Biochemist: The target is a DUF5082 domain-containing protein from Bacillaceae: MSAYLSYLYEQLRKKEEELEKLEAAKPKLEGIQQEFKAKITMCKDPELTADTFKGEHATDFDKIRTELKEEYKDLFDGQLEDVLNQIERRIEEIKEEIKSLKEQIAAEEARLAAEAKAAADAAAKAN

The starting minibinder is: MSYIEKAKEKIEKLISAFEELKKGEIFENKPEQEKLQSILKKAEKIFYMFLANYYYENTGDKEIYEKILSQA

In silico complex, binder last:
Amino acid sequence: MSAYLSYLYEQLRKKEEELEKLEAAKPKLEGIQQEFKAKITMCKDPELTADTFKGEHATDFDKIRTELKEEYKDLFDGQLEDVLNQIERRIEEIKEEIKSLKEQIAAEEARLAAEAKAAADAAAKAN
Amino acid sequence: MSYIEKAKEKIEKLISAFEELKKGEIFENKPEQEKLQSILKKAEKIFYMFLANYYYENTGDKEIYEKILSQA
Repeated sequence: MSAYLSYLYEQLRKKEEELEKLEAAKPKLEGIQQEFKAKITMCKDPELTADTFKGEHATDFDKIRTELKEEYKDLFDGQLEDVLNQIERRIEEIKEEIKSLKEQIAAEEARLAAEAKAAADAAAKAN
Repeated sequence: MSYIEKAKEKIEKLISAFEELKKGEIFENKPEQEKLQSILKKAEKIFYMFLANYYYENTGDKEIYEKILSQA
């Protein structure tokens, strides 16, 4: 196998391995994102009451719970959503790279086959 | 189960999923790796916020709230 062809096959193996890892990771992260979305009300649990102790701090408790809810929402709607979009773009990029590598391998194999045939034909004519 | 334990379970599950991605080194030296690290730091901060809120709401002690948050 030519050195160039061996290089192309090794690049293809690396890209296929990366794709497999991304495709396994994506549904895990999507599942976690949906679990966080479904539990956003957890940031407001338990419900505050007008007990003497909690009434003294009720405005603070409402404020710190609101701050927590905002950070929680940014995690799944902002940060995790951005990563999922990046993973999706990377998956599509790798698929195109794999397609290109397969085309390059096919072209190189055809070129080598044509060269071997030409050499064989030339040798036959010399005899 | 308390809301703290529920929050801990969800955050730990997210952290575990991201650590599996790091083991694969799939985003090593890529912009996506920095994003994943930022998400992990934010998830830890959110857990400390749950914990700080919980102890403040159950004790009335704002000093313990601030102390817990300072560790995030």

Where does it sit?

Structural biologist: Along the target's helices, over hydrophobic residues such as F36, M42, L68, Y72 and L75, bordered by acidic E35, D60, E71 and D74. All structures and binding effects here are computed, not measured.

Biochemist: Round one swaps K10→L and Y65→F on the binder. What did those residues touch, and what happens?

Structural biologist: K10 bridged to target E35 and lay against F36 and K39; Y65 touched target I64. The predicted effect is positive, so both swaps enter the baseline, our best design so far. L10 keeps those neighbours and adds target Y72, while F65 stays on I64. Leucine may suit this aromatic patch, though neither swap is isolated.

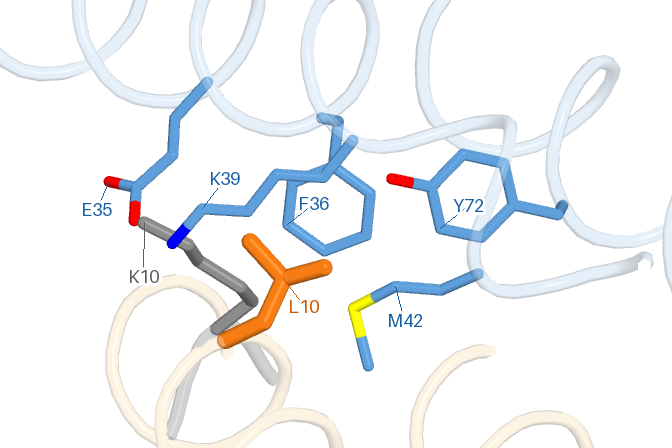
K10→L near target E35, F36, K39 and Y72, with the old side chain gray, the new orange and target residues blue. Throughout, dashed lines are the polar contacts of just the one model drawn; some don't hold up in repeat predictions, and the text doesn't count them.

Biochemist: Round two: A7→S, L14→S, K35→L and K42→Q?

Structural biologist: A7 grazed target M42, and L14 met target I32, F36 and L75. K35 paired with target D82, K42 with E71 and D74. The predicted effect is strongly negative, with no reliable placement. Losing hydrophobic packing and salt bridges together is the likely cause.

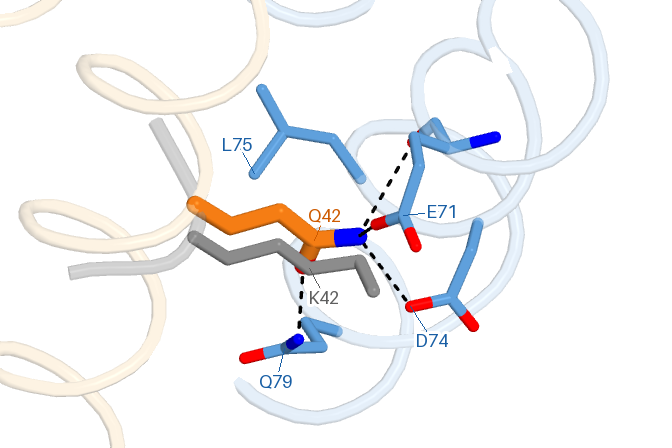
K42→Q beside target E71, D74, L75 and Q79.

Biochemist: What about L10→T, K42→R, N53→Q and F65→Y?

Structural biologist: L10 lay in its aromatic patch, K42 held its acids, and N53 and F65 touched target F61 and I64 respectively. The prediction is sharply negative. R42 keeps the salt bridges but leaves target L75, and T10 loses target E35 and Y72, so thinner packing may be responsible.

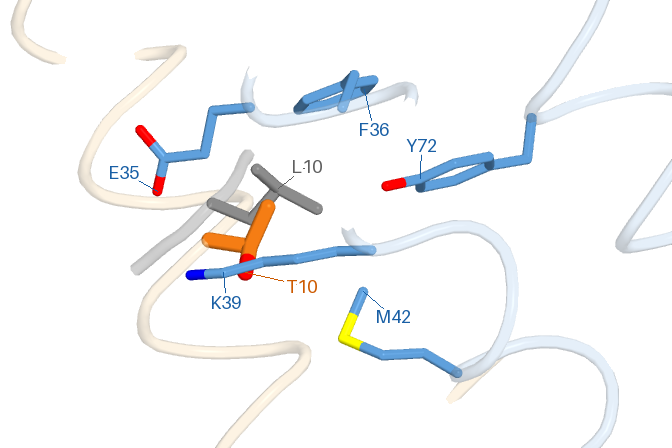
L10→T near target E35, F36, K39 and Y72.

Biochemist: And A43→N with F50→Y?

Structural biologist: A43 brushed target L75; F50 nestled among target M42, C43, L68 and Y72. A large negative effect is predicted, without a dependable pose. Both swaps add polar groups where the surface probably prefers hydrocarbon.

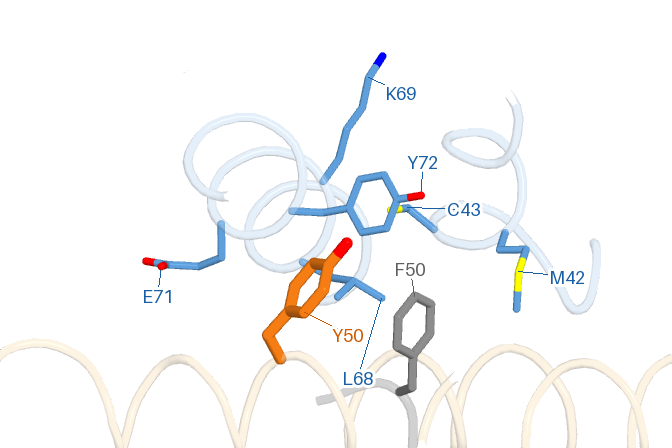
F50→Y overlaid on the baseline's pose, among target M42, C43, L68 and Y72.

Biochemist: Round five: E20→R and E57→Q?

Structural biologist: E20 skimmed target K28, and E57 rested on target F61. The predicted effect is neutral, so the baseline stays. R20 finds no lasting partner. Q57 hydrogen-bonds to the backbone of target P46, with no evident net benefit.

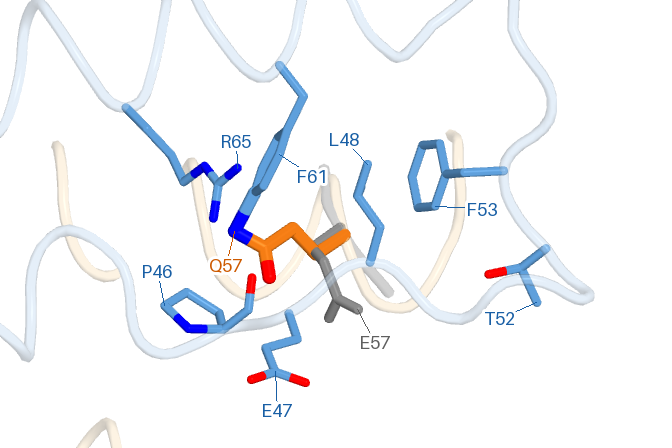
E57→Q near target P46, F53 and F61.

Biochemist: How about K13→Q, L21→R, A43→M and Y56→W?

Structural biologist: K13 paired with target E35, while L21 and A43 made light hydrophobic contacts. Y56 hydrogen-bonded to target H57 and touched D60, F61 and I64. The predicted effect is heavily negative, and no convincing complex emerges. Lost polar bonds or crowding by larger side chains could explain it.

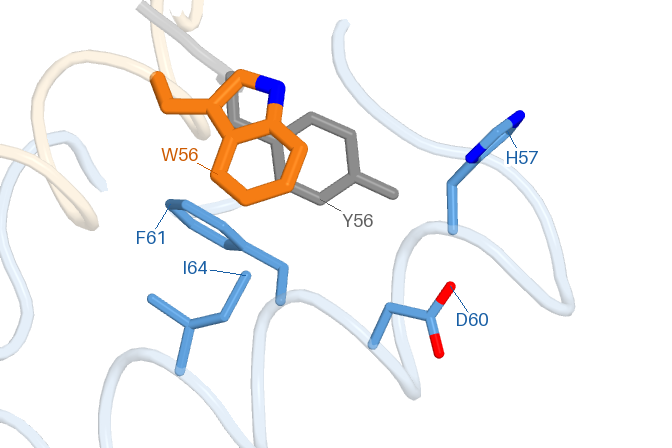
Y56→W overlaid on the baseline's pose, beside target H57, D60, F61 and I64.

Biochemist: Round seven: A7→V and K62→R?

Structural biologist: A7 just reached target M42, and K62 bridged to target D60. The prediction is essentially unchanged, and neither swap is kept. V7 settles against M42 as binder K6 leaves it, and R62 preserves the bridge, suggesting an even trade.

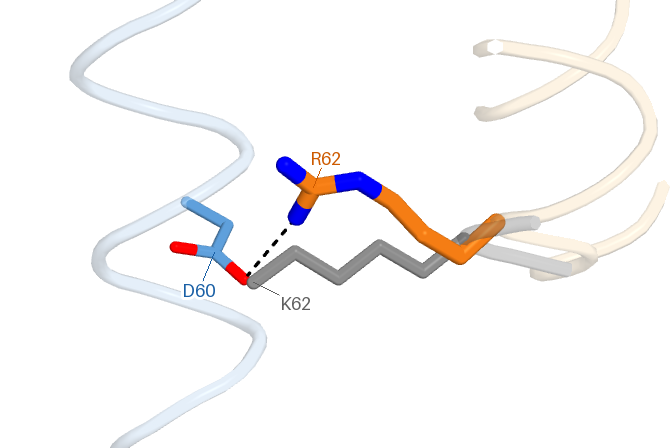
K62→R beside target D60.

Biochemist: What of Y3→N with M49→V?

Structural biologist: Y3 touched target P46 and hydrogen-bonded to the M42 backbone; M49 spanned target E67, L68 and E71. The computed effect is strongly negative. N3 bonds to target D45 but leaves P46, and V49 retains only L68. The shorter side chains probably cover too little surface.

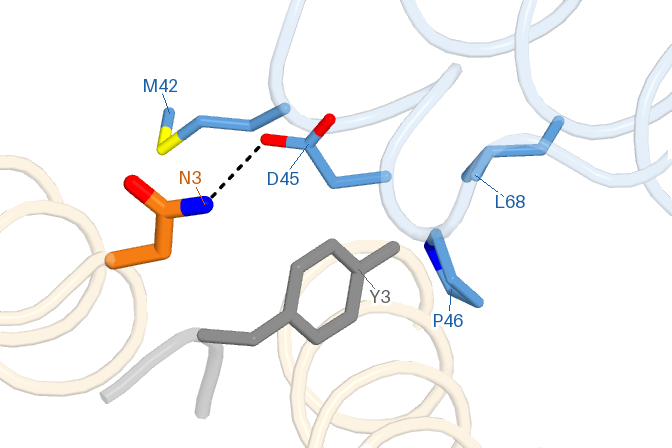
Y3→N near target M42, D45 and P46.

Biochemist: Round nine: K42→Y and F50→L?

Structural biologist: K42 paired with target E71 and D74, and F50 occupied its hydrophobic pocket. This pair is predicted to be very negative, leaving no trustworthy pose. Removing both the charge and the pocket's ring plausibly costs two anchors.

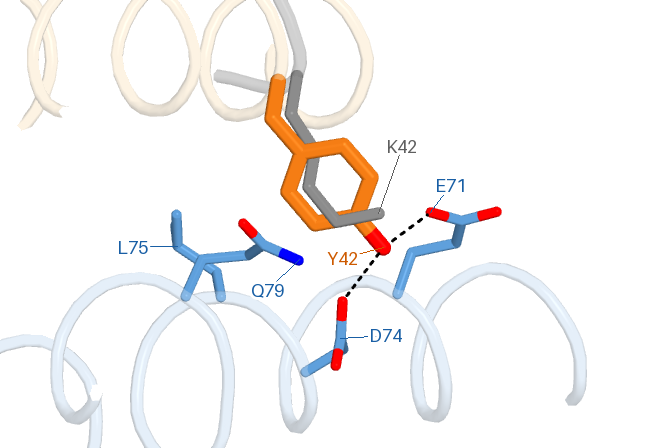
K42→Y beside target E71, D74, L75 and Q79.

Biochemist: And E25→K with K45→R?

Structural biologist: E25, in the binder's loop, had no regular partner; K45 bridged to target E71. The predicted effect is negligible, and the baseline stands. K25 remains free and R45 switches to target E67, apparently exchanging equivalent salt bridges.

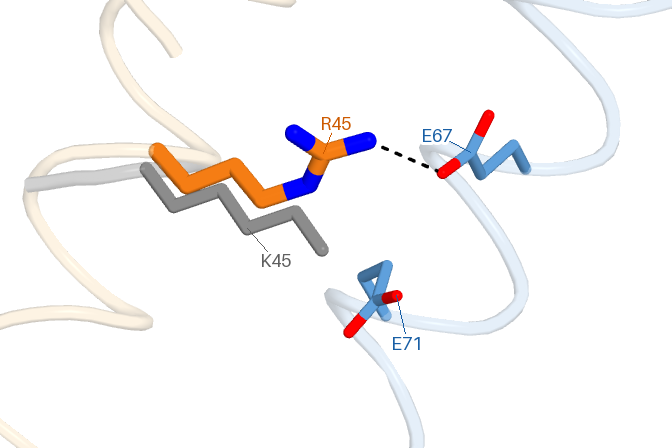
K45→R near target E67 and E71.

Biochemist: Round eleven: N53→L and K62→Y?

Structural biologist: N53, on the second helix, touched target F61; K62, on the third, paired with target D60. The effect is predicted to be positive, and both join the baseline. L53 reaches target P46, F61, I64 and R65, while Y62 lies against target H57 and hydrogen-bonds to D60. Broader packing at either position may outweigh the lost salt bridge.

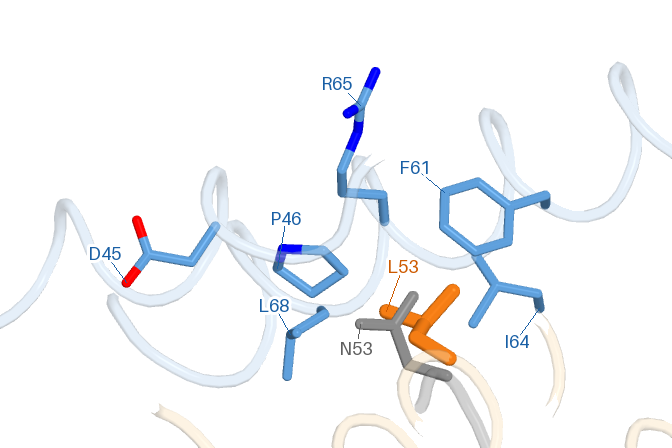
N53→L among target P46, F61, I64 and R65.

Biochemist: How do L21→A and F50→Q fare?

Structural biologist: L21 grazed target A25 and L29, and F50 filled its pocket. The prediction turns steeply negative. A21 loses steady contact, and Q50 keeps only target L68. A polar amide is probably a poor substitute for the ring.

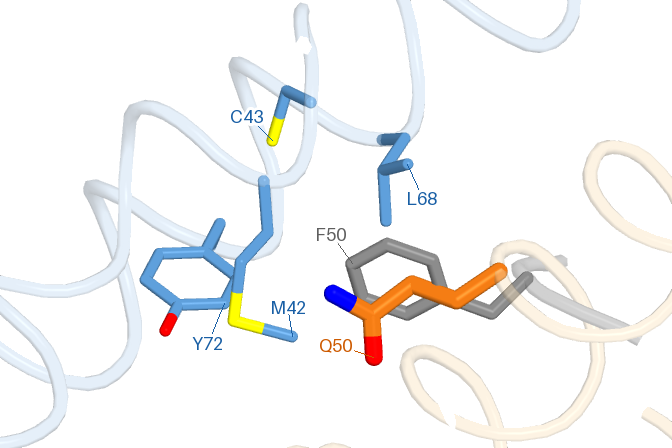
F50→Q among target M42, C43, L68 and Y72.

Biochemist: Round thirteen: F18→A and A43→K?

Structural biologist: F18 leaned on target L29 and L80; A43 brushed target L75. The predicted effect is large and negative. Neither replacement holds a contact. Alanine likely leaves a gap, and lysine offers little to a nearby leucine.

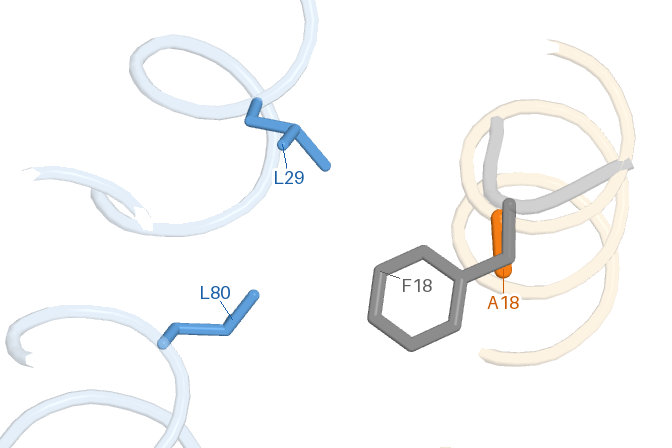
F18→A near target L29 and L80.

Biochemist: What about A7→V, L10→M, F50→H and F65→Y?

Structural biologist: A7 skimmed target M42, L10 and F50 both reached target Y72, and F65 met target D60, F61 and I64. The predicted effect is negative. M10 and H50 both lose Y72, and H50 also loses target C43. That reduced packing may outweigh Y65's new hydrogen bond to target D60.

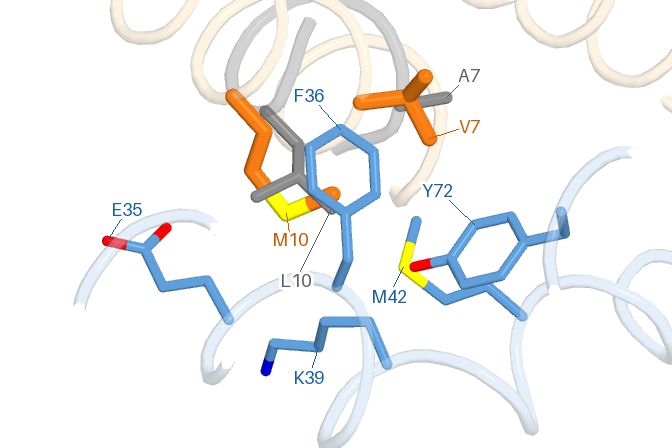
L10→M and A7→V near target F36, K39, M42 and Y72.

Biochemist: Round fifteen: K6→E, I26→V, I39→V and I46→V?

Structural biologist: K6 touched target M42; I26, target K21 and L22; I39, target Q79; and I46, target L68, E71, Y72 and L75. A positive effect is predicted, and the baseline takes all four. V26 adds target E18 and a backbone hydrogen bond to R90. V39 keeps Q79, V46 gives up L68, and E6 scarcely reaches M42. The loop may seat better, but no single swap can claim the gain.

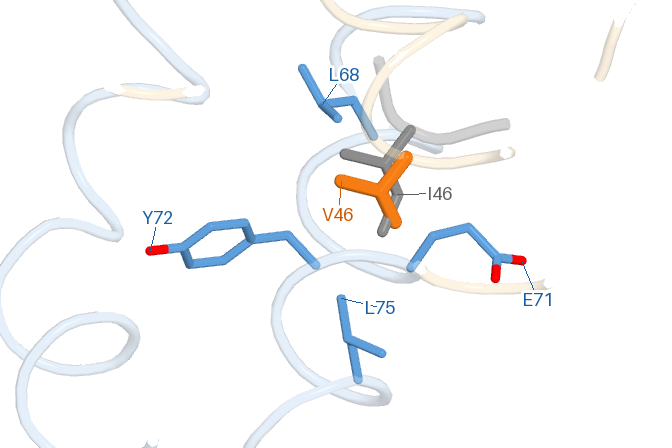
I46→V beside target L68, E71, Y72 and L75.

Biochemist: And V26→I, M49→S, F50→I and E57→Q?

Structural biologist: V26 held that bond to target R90, M49 spanned target E67, L68 and E71, F50 sat in its pocket, and E57 touched target P46 and E47. The prediction comes out negative. I26 loses the R90 bond, S49 keeps only L68, and I50 misses target C43 and Y72. Q57's bond to the E47 backbone seemingly cannot compensate.

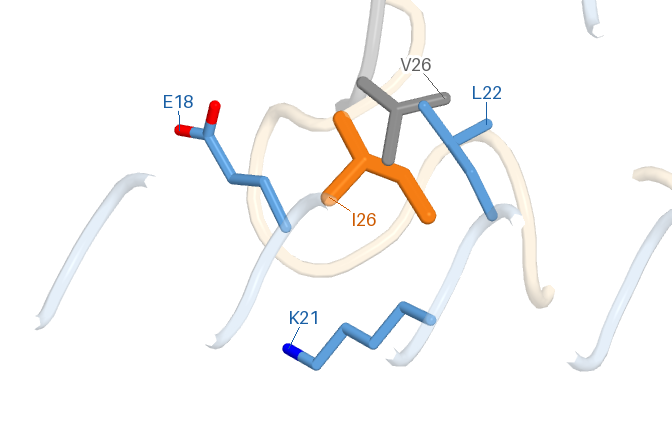
V26→I near target E18, K21 and L22.

Biochemist: Which design is best overall?

Structural biologist: The baseline from round fifteen, predicted to be far better than the start. It carries K6→E, K10→L, I26→V, I39→V, I46→V, N53→L, K62→Y and Y65→F: MSYIEEAKELIEKLISAFEELKKGEVFENKPEQEKLQSVLKKAEKVFYMFLALYYYENTGDYEIFEKILSQA

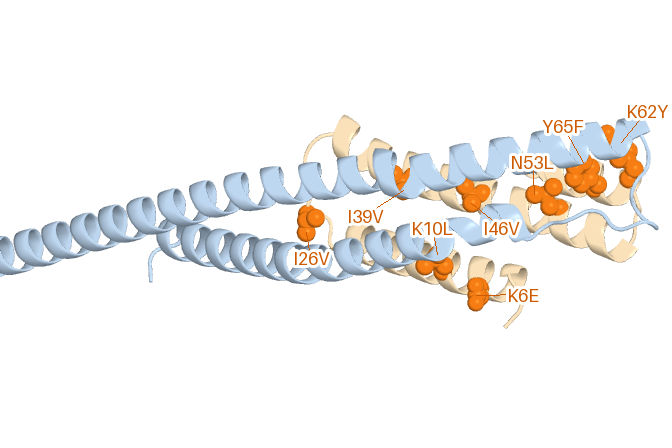
The final complex, with the target pale blue, the binder pale orange and side chains changed from the start as orange spheres.

Biochemist: So what does this target want from a binder?

Structural biologist: The predictions favor a long hydrophobic face built from binder L10, L14, F18, V46, M49, F50 and L53. Phenylalanine looks especially suited to position 50: every design replacing it fares worse, though always alongside other swaps. Around that face, they favor positive charges at binder 13, 35, 42 and 45 opposite the target's acids, aromatics at 3, 56, 62 and 65, and a compact valine at loop position 26.

Exchanging lysine for arginine at 45 or 62 shows no predicted gain. With the caution that swaps come in groups, the predictions argue against enlarging binder A43, removing the charge at 42, and putting small or polar side chains at 10, 14, 18, 49 or 50.